A binder for this site on a gamma-glutamylcyclotransferase family protein from Rhodobacterales faced a mixed chemical problem. The surface, mostly helices with an adjoining loop, set valines, leucines and a tryptophan among lysines and glutamates. Covering the nonpolar groups could pay, but any charge buried alongside them would lose water and need a partner in return.

The target sequence was: MTIKYFAYGSNMLEGRLRQRCPSARVLAVSQLKGWALSMHKRSKDGSGKATIAPSSEPSTSVFGVLYEIDSDDLDPLDRAEGHGRGYNRVSIKVAMASSGETVTAITYLAEEGAIDSSLYPYNWYVKLIVAGAKEHALPHGYIEQLSCIHAKADPVLARPSRRQALALLKEWENR

The starting binder, a nanobody of 113 residues, was: QVQLVESGGGLVQPGRSLRLSCAASGYNIEIASSAWYRQAPGKQRELVASITFLDSIKYADSVKGRFTISRDNGKNTVYLQMNSLKPEDTAVYYCNVDKKTYWGQGTQVTVSS

Backbone model:
């Protein structure tokens, strides 16, 4: 049994997702029309992480990667996405870029109480998002927007998540 | 709109130095690879130096030990320090960002005795 999963953040980088969900397979680039990306989900590491929400501007879109995942990987996916730690799993309808077909997928949204607009993401986190967007050839204008996200240096250089991110980015760069 | 503006070119005598700058706007160079290319009259554009967003650096054999590429993320600017210049270094130098995606207009470097 399989589950469709829409990734709009660091899990757009296939190597990152497969470390936690080995069954993940890319189906398509997909779009949420009328939604906006922000970096205001509070992380316990002091940074902001990605979330999405409906936008008042109907021309605004979030692009991402639609994956198919075996149901046995749902628990690892929940852990990787911080379900119960400020994110909720929800169902949404996304439009596949290649066909325009609308499909129902799960994704993860920040809980209202986990939003803090004063936070910035760490630069290694934004690099993961941009790398995933480039890997799947998301629209050039969208990649340019992602590249301009204001990020800050991680003050903890030995942070395991930072080290893991940099290793993944090095592998991606060498392809 | 992504823009790359090169500066620092000019006419110099052999053995002297120049520092080229490439100021980027509309794109954050911290998350992309940057490079300098050059093109001499009648020749193809060639890679001179590159720096990845993870700070891996490569140089063309003809410039190793003489040229240094660097990046200032706070100024969104890429540099090329060119020491011990030779007449063979005469070319238009182009800034490149994101693996040949974005290009500057070029700056002329002329090395003549």
């Amino acid at each position: 049994m399989t589950i469709k999963y829409f990734a709009y953040g660091s899990n757009m980088l296939e190597g990152r997702l497969r470390q936690r969900c080995p069954s993940a397979r890319v189906l398509a680039v997909s779009q949420l029309k009328g939604w906006a990306l922000s970096m205001h989900k509070r992380s316990k590491d002091g940074s902001g992480k990605a979330t999405i929400a409906p936008s008042s501007e109907p021309s605004t879109s979030v692009f991402g990667v639609l994956y198919e995942i075996d149901s046995d990987d749902l628990d690892p996916l929940d852990r990787a996405e911080g379900h119960g730690r400020g994110y909720n799993r929800v169902s949404i309808k996304v439009a596949m870029a290649s066909s325009g077909e609308t499909v129902t997928a799960i994704t993860y949204l920040a809980e209202e109480g986990a939003i803090d607009s004063s936070l910035y993401p760490y630069n290694w986190y934004v690099k993961l998002i941009v790398a995933g967007a480039k890997e799947h050839a998301l629209p050039h204008g969208y990649i340019e927007q992602l590249s301009c996200i204001h990020a800050k240096a991680d003050p903890v250089l030995a942070r395991p998540s930072r080290r893991q991110a940099l290793a993944l980015l090095k592998e991606w760069e060498n392809r | 709109q992504v823009q790359l503006v090169e500066s620092g070119g000019g006419l110099v005598q052999p053995g002297r130095s120049l520092r080229l700058s490439c100021a980027a706007s509309g794109y954050n160079i911290e998350i992309a690879s940057s490079a300098w290319y050059r093109q001499a009259p009648g020749k193809q554009r060639e890679l001179v130096a590159s720096i990845t967003f993870l700070d891996s650096i490569k140089y063309a054999d003809s410039v190793k030990g003489r040229f240094t590429i660097s990046r200032d993320n706070g100024k969104n600017t890429v540099y090329l320090q060119m020491n011990s210049l030779k007449p063979e270094d005469t070319a238009v130098y182009y800034c490149n960002v994101d693996k040949k995606t974005y290009w500057g207009q070029g700056t002329q470097v002329t090395v003549s005795s």

Residues are numbered sequentially along each chain, not by an antibody convention. All structures and all effects of sequence changes came from computational prediction, and none was measured. Each design was compared with the parent sequence, the best one found up to that point.

The first design, Y27H in CDR1, was predicted to diminish binding. In the parent sequence, Y27 hydrogen-bonded to the target's K134 and lay against its E144 and S147. Histidine is shorter and lacks the phenolic hydroxyl, so it may have failed to reach the lysine in this setting. The variant could not be placed reliably on the target, leaving that explanation unchecked, and the swap was dropped.

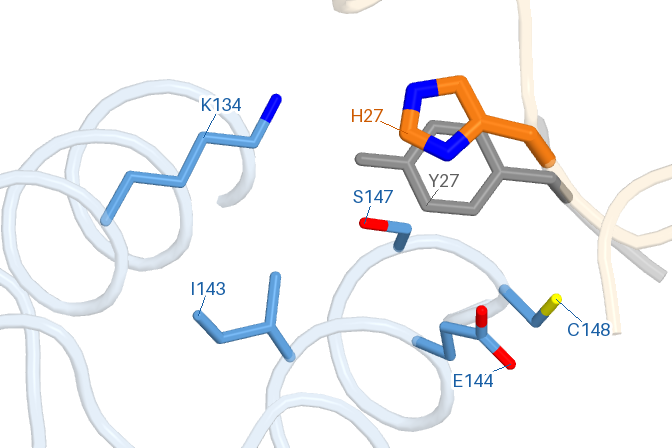
Y27H is shown near target residues K134, E144 and S147, with the old side chain in gray, the new one in orange and the target's residues in blue. Each close-up shows one of several predicted models, with close polar atoms joined by dashes; the text goes by what most predictions agree on, which may be fewer bonds.

A32L, also in CDR1, was computed to be favorable. The small alanine had only grazed the target's K134, whereas leucine rested against S147 and probably filled space that a methyl group left open. The binder's I31 also gained contact with the target's V126. Meanwhile the binder's Y27 lost its hydrogen bond to K134 and its contact with S147, so that bond was evidently dispensable once leucine was present. A32L entered the parent sequence.

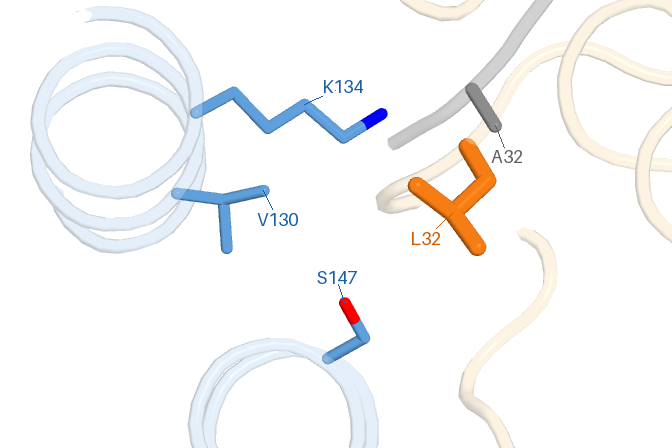
A32L is shown with target residues V130, K134 and S147.

The CDR1 pair G26M/I31Q was expected to give a weaker binder. G26 had made only a glancing contact with the target's C148, while I31 covered its V126 and V130. Methionine may have restricted a backbone that relied on glycine's flexibility, and glutamine would have brought a polar amide to a pair of valines. No dependable complex was predicted, and either swap could have been responsible. Neither was kept.

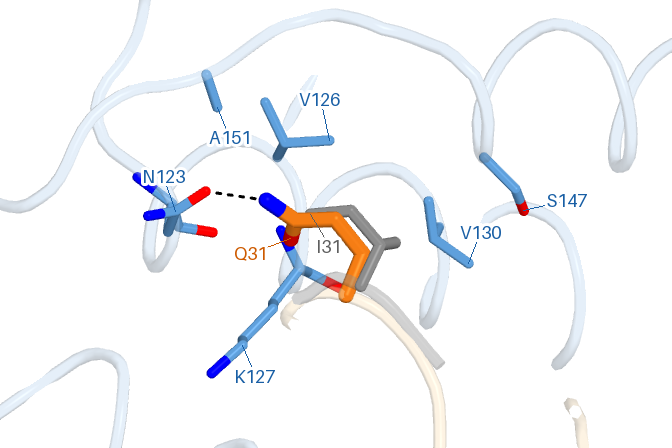
I31Q is shown with target residues N123, V126, K127, V130 and S147.

N28Y/Y102W was predicted to impair binding severely. In CDR1, N28 had formed a main-chain hydrogen bond with the target's S147 and also bonded to the backbone of its I149. In CDR3, Y102 had hydrogen-bonded to the target's E144. Both replacements were bulkier and had different bonding geometries, which could have disturbed these close polar contacts. The binding mode became uncertain, the two effects could not be separated, and the parent sequence stood.

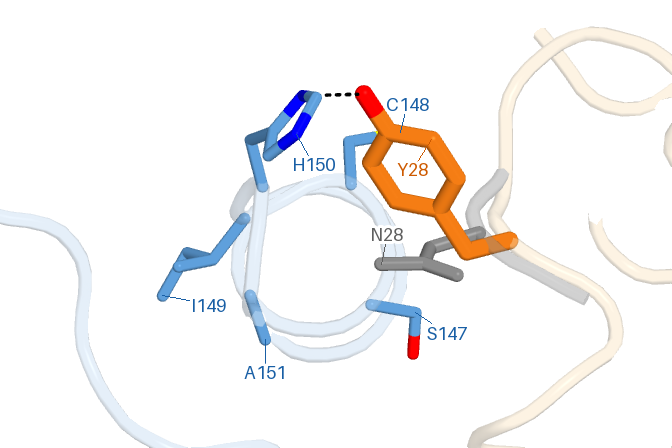
N28Y is shown beside the target segment from S147 to A151.

Y27H/T52S was predicted to boost binding. In the parent sequence, which now contained L32, Y27 only brushed the target's S147 and C148. Histidine settled against E144, S147 and C148 and hydrogen-bonded to S147. In CDR2, serine remained as marginal to the target's E173 as threonine had been. Elsewhere, the binder's D55 gained a salt bridge to K127 and its I31 reached N123, while I31 left V130 and the binder's F53 left E173.

Y27H alone had been unfavorable in the starting sequence. One plausible reading is that, with tyrosine's bond to K134 already gone, a smaller ring cost little and fitted better. T52S was never tested alone, however, so the gain could not be assigned to either swap. Both were carried forward.

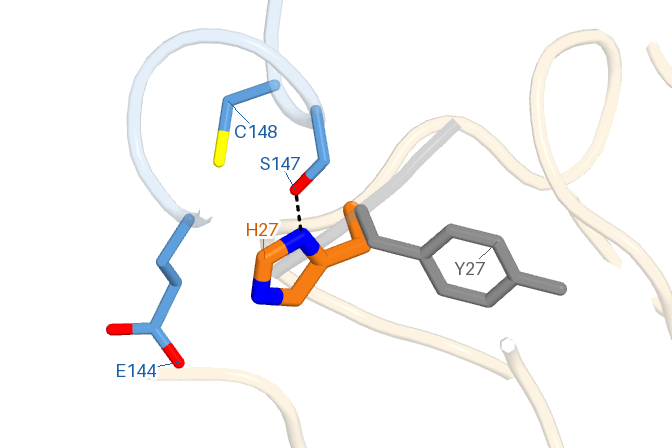
Y27H is shown with target residues E144, S147 and C148.

Y102Q was computed to be strongly unfavorable. The binder's tyrosine had donated a hydrogen bond to the target's E144. Glutamine can donate one too, but it is shorter and more flexible, and it lacks a ring that may have helped support CDR3. The prediction gave no trustworthy arrangement of the two proteins to distinguish these possibilities. Tyrosine stayed.

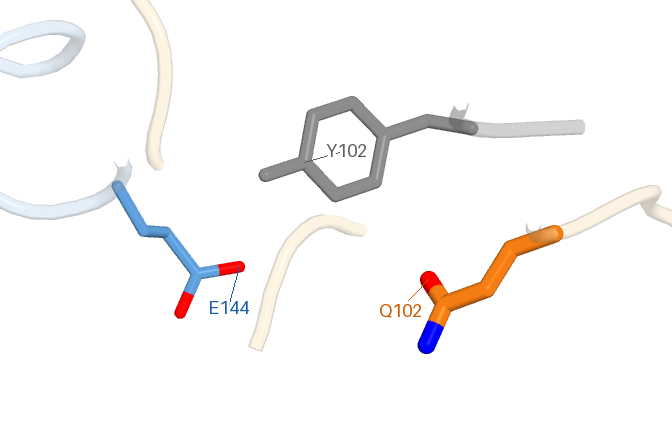
Y102Q is shown near the target's E144, with the variant superimposed on the earlier design's pose.

With L54Q in CDR2, predicted binding diminished sharply. Leucine had lain against the target's L169, K170 and E173, a helical surface where even the charged residues offer nonpolar methylene groups. An amide probably suited that surface poorly, since it would have to shed water to sit there. The variant had no well-defined position on the target and was discarded.

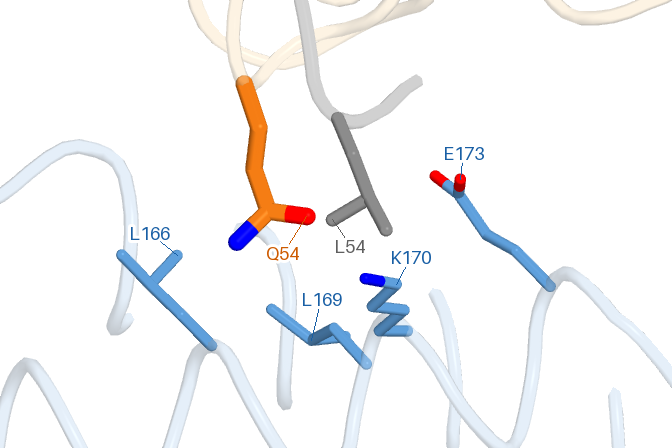
L54Q is shown with target residues L166, L169, K170 and E173.

Its neighbor's swap, F53S, was expected to make a weaker binder. Phenylalanine had rested against the target's K127 and W172, and its backbone hydrogen-bonded to K127. Serine preserved the backbone bond and added a hydrogen bond to the target's E173, but gave up the ring's contacts. The salt bridge from the binder's D55 to K127 also disappeared. The new bond apparently could not repay these losses with so small a side chain, and F53 was retained.

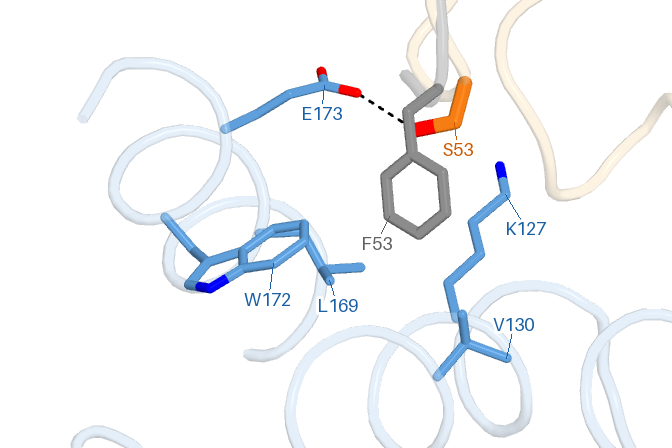
F53S is shown with target residues K127, V130, L169, W172 and E173.

I31L left predicted binding essentially unchanged. Isoleucine had touched the target's N123, V126, K127 and S147, of which leucine kept V126 and S147. The binder's S52 gained a hydrogen bond to E173, while its D55 lost the bridge to K127. The position seemed to tolerate either branching pattern in an aliphatic side chain of this size. With no advantage shown, the parent sequence kept isoleucine.

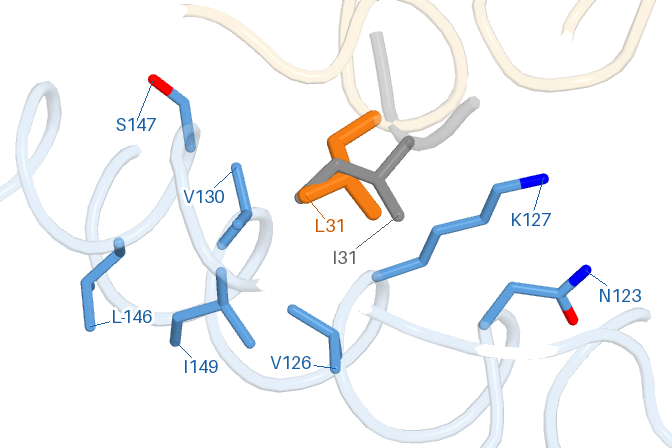
I31L is shown with target residues including N123, V126, K127 and S147.

F53N was likewise computed to be neutral. Asparagine kept the backbone bond to the target's K127 and traded the ring's contacts with K127 and W172 for a hydrogen bond and close contact with E173. The binder's N28 gained contact with C148, and its E30 drew away from N123. Compared with serine, asparagine covered more of E173, and the D55 salt bridge survived, which may explain why it broke even. The swap was not adopted, but it showed that an aromatic ring was not required.

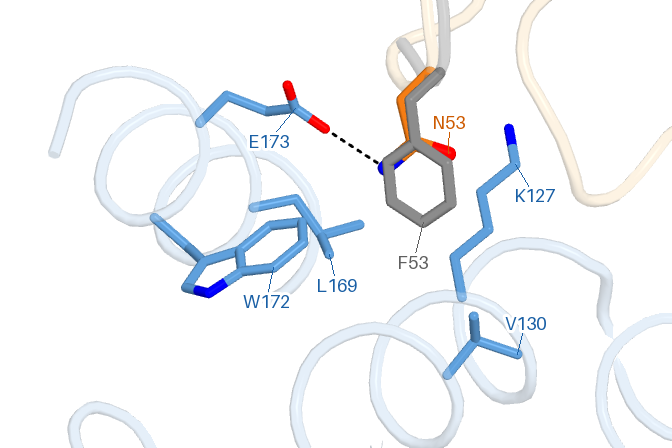
F53N is shown with target residues K127, V130, L169, W172 and E173.

L54N was predicted to impair binding. Asparagine still met the target's L169 and K170 but lost leucine's contact with E173, which the binder's F53 now touched. As with glutamine, a polar amide appeared to be a poor substitute for hydrocarbon on this helix, although the contacts did not reveal why asparagine cost less. Leucine remained in place.

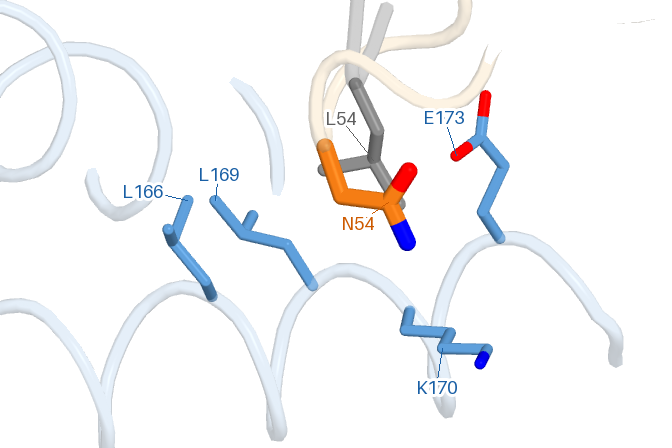
L54N is shown with target residues L166, L169, K170 and E173.

The design N28D/L32P was expected to be a much weaker binder. N28 had hydrogen-bonded to the target's backbone at S147 and I149, and L32 had leaned on S147. Aspartate lacks asparagine's side-chain donor and would bring a negative charge near backbone carbonyls. Proline removes a backbone NH and constrains the loop. Either could have upset CDR1, but no convincing complex emerged to show how, and both swaps were set aside.

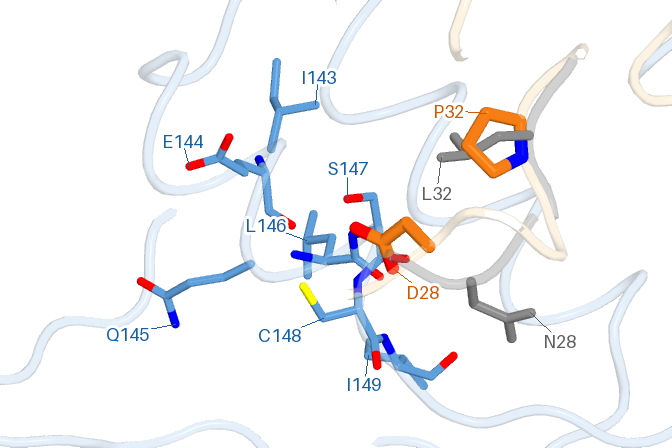
N28D/L32P is shown along target residues I143 to I149, with the variant superimposed on the earlier design's pose.

L54G/D98E was computed to be highly unfavorable. Glycine removed the side chain that had covered the target's L169, K170 and E173. In CDR3, glutamate lengthened the acidic side chain that had formed a salt bridge with the target's K134. The variant's placement was unreliable, and this design alone could not apportion the damage. The parent sequence was unchanged.

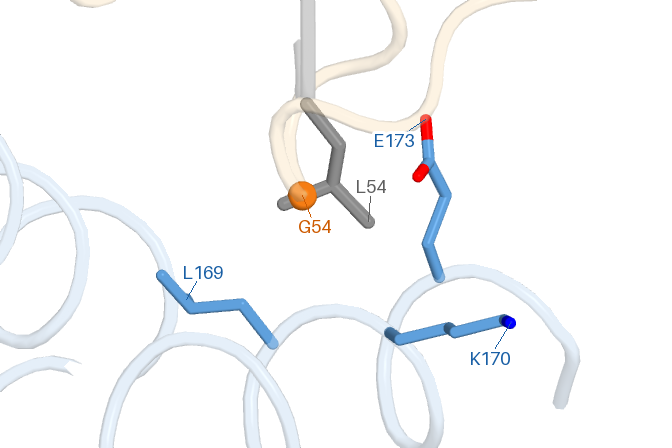
L54G is shown with target residues L169, K170 and E173.

D98N on its own was predicted to diminish binding greatly. Asparagine has nearly the shape of aspartate but no charge, so it could not reproduce the salt bridge to the target's K134. No credible binding mode was found. Because the change in size was minimal, the result suggested that the charge pairing mattered, and D98 was kept.

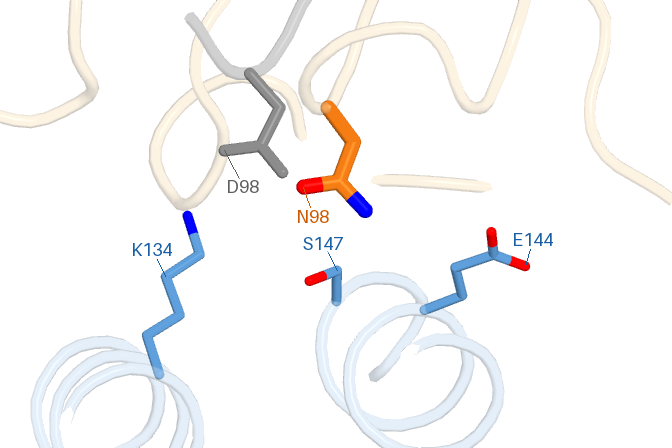
D98N is shown with target residues K134, E144 and S147.

F53I was predicted to improve binding substantially. Isoleucine maintained the backbone bond to the target's K127 and the contact with W172, and exchanged the ring's contact with K127 for contacts with L169 and E173. The binder's L54 extended to L166, and its E30 gained a hydrogen bond to the backbone of A153. A compact, branched hydrocarbon seemed to fit this helix better than a flat ring, while supplying nonpolar surface that serine and asparagine lacked. The binder's Y102 lost its bond to E144, hinting that the earlier cost of Y102Q involved more than that bond. F53I joined the parent sequence.

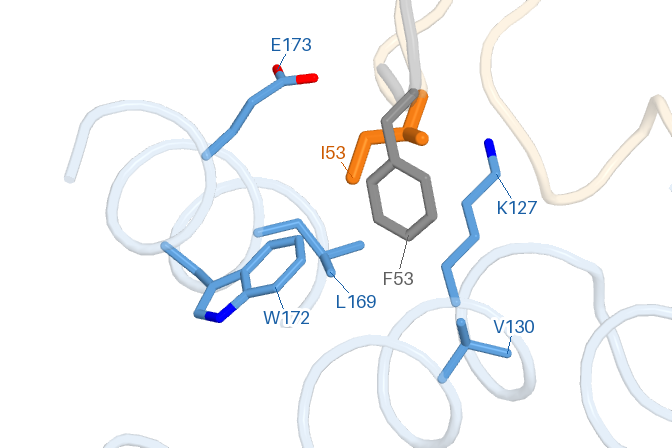
F53I is shown with target residues K127, V130, L169, W172 and E173.

D98E, now without a swap at position 54, was computed to be markedly unfavorable. Glutamate still formed the salt bridge to the target's K134, but the binder's E30 lost its bond to the backbone of A153 and its I53 lost contact with L169. The extra methylene may have shifted the binder enough to loosen these other contacts. Together with D98N, this suggested that both charge and length mattered, and aspartate stayed.

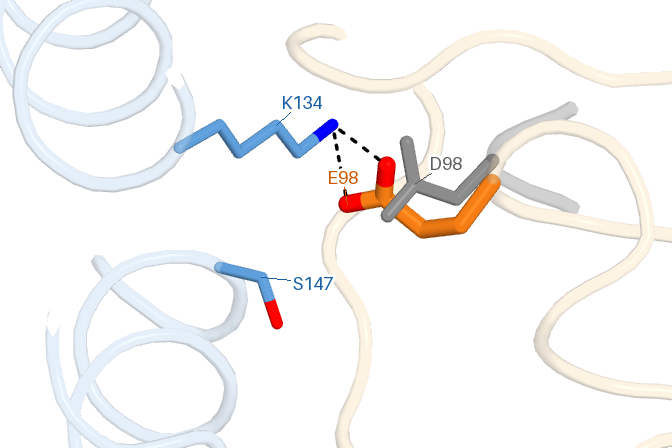
D98E is shown with target residues K134 and S147.

The best design overall carried Y27H/A32L/T52S/F53I. It had a confidently modelled interface and was expected to be a much stronger binder than the starting nanobody.

Its sequence was: QVQLVESGGGLVQPGRSLRLSCAASGHNIEILSSAWYRQAPGKQRELVASISILDSIKYADSVKGRFTISRDNGKNTVYLQMNSLKPEDTAVYYCNVDKKTYWGQGTQVTVSS

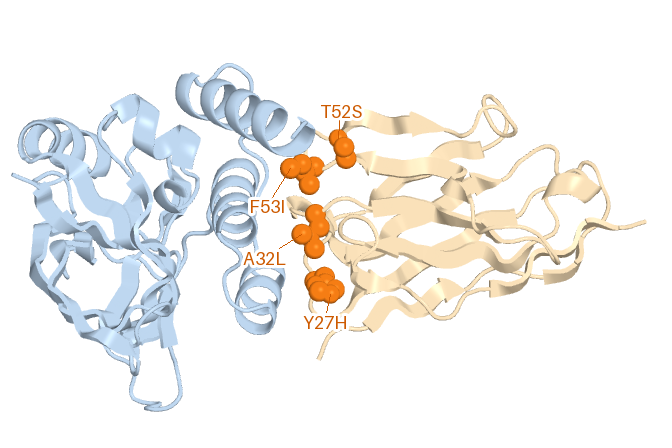
The whole complex is shown with the target in pale blue, the binder in pale orange and the side chains that differ from the start as orange spheres.

The predictions favored branched aliphatic side chains at binder positions 53 and 54, with isoleucine against the target's L169, W172 and E173 and leucine against L166, L169 and K170. They also favored aspartate at 98, opposite the target's K134. In CDR1, the preferred arrangement gathered around the target's S147, with leucine at 32, isoleucine or leucine at 31, asparagine at 28 bonding to the target's backbone, and histidine at 27 in the company of L32 and S52. The binder's E30 bonded to N123 and A153, and its K99 paired with E173, though neither position was varied.

The changes to avoid, by these predictions, were amides at 54, serine at 53, a neutral or longer side chain at 98, and glutamine in place of Y102. Swaps at 26 and 28 fared poorly but were seen only in pairs. Overall, the modelled site favored well-fitted hydrocarbon on its helices and an acid of just the right reach at K134.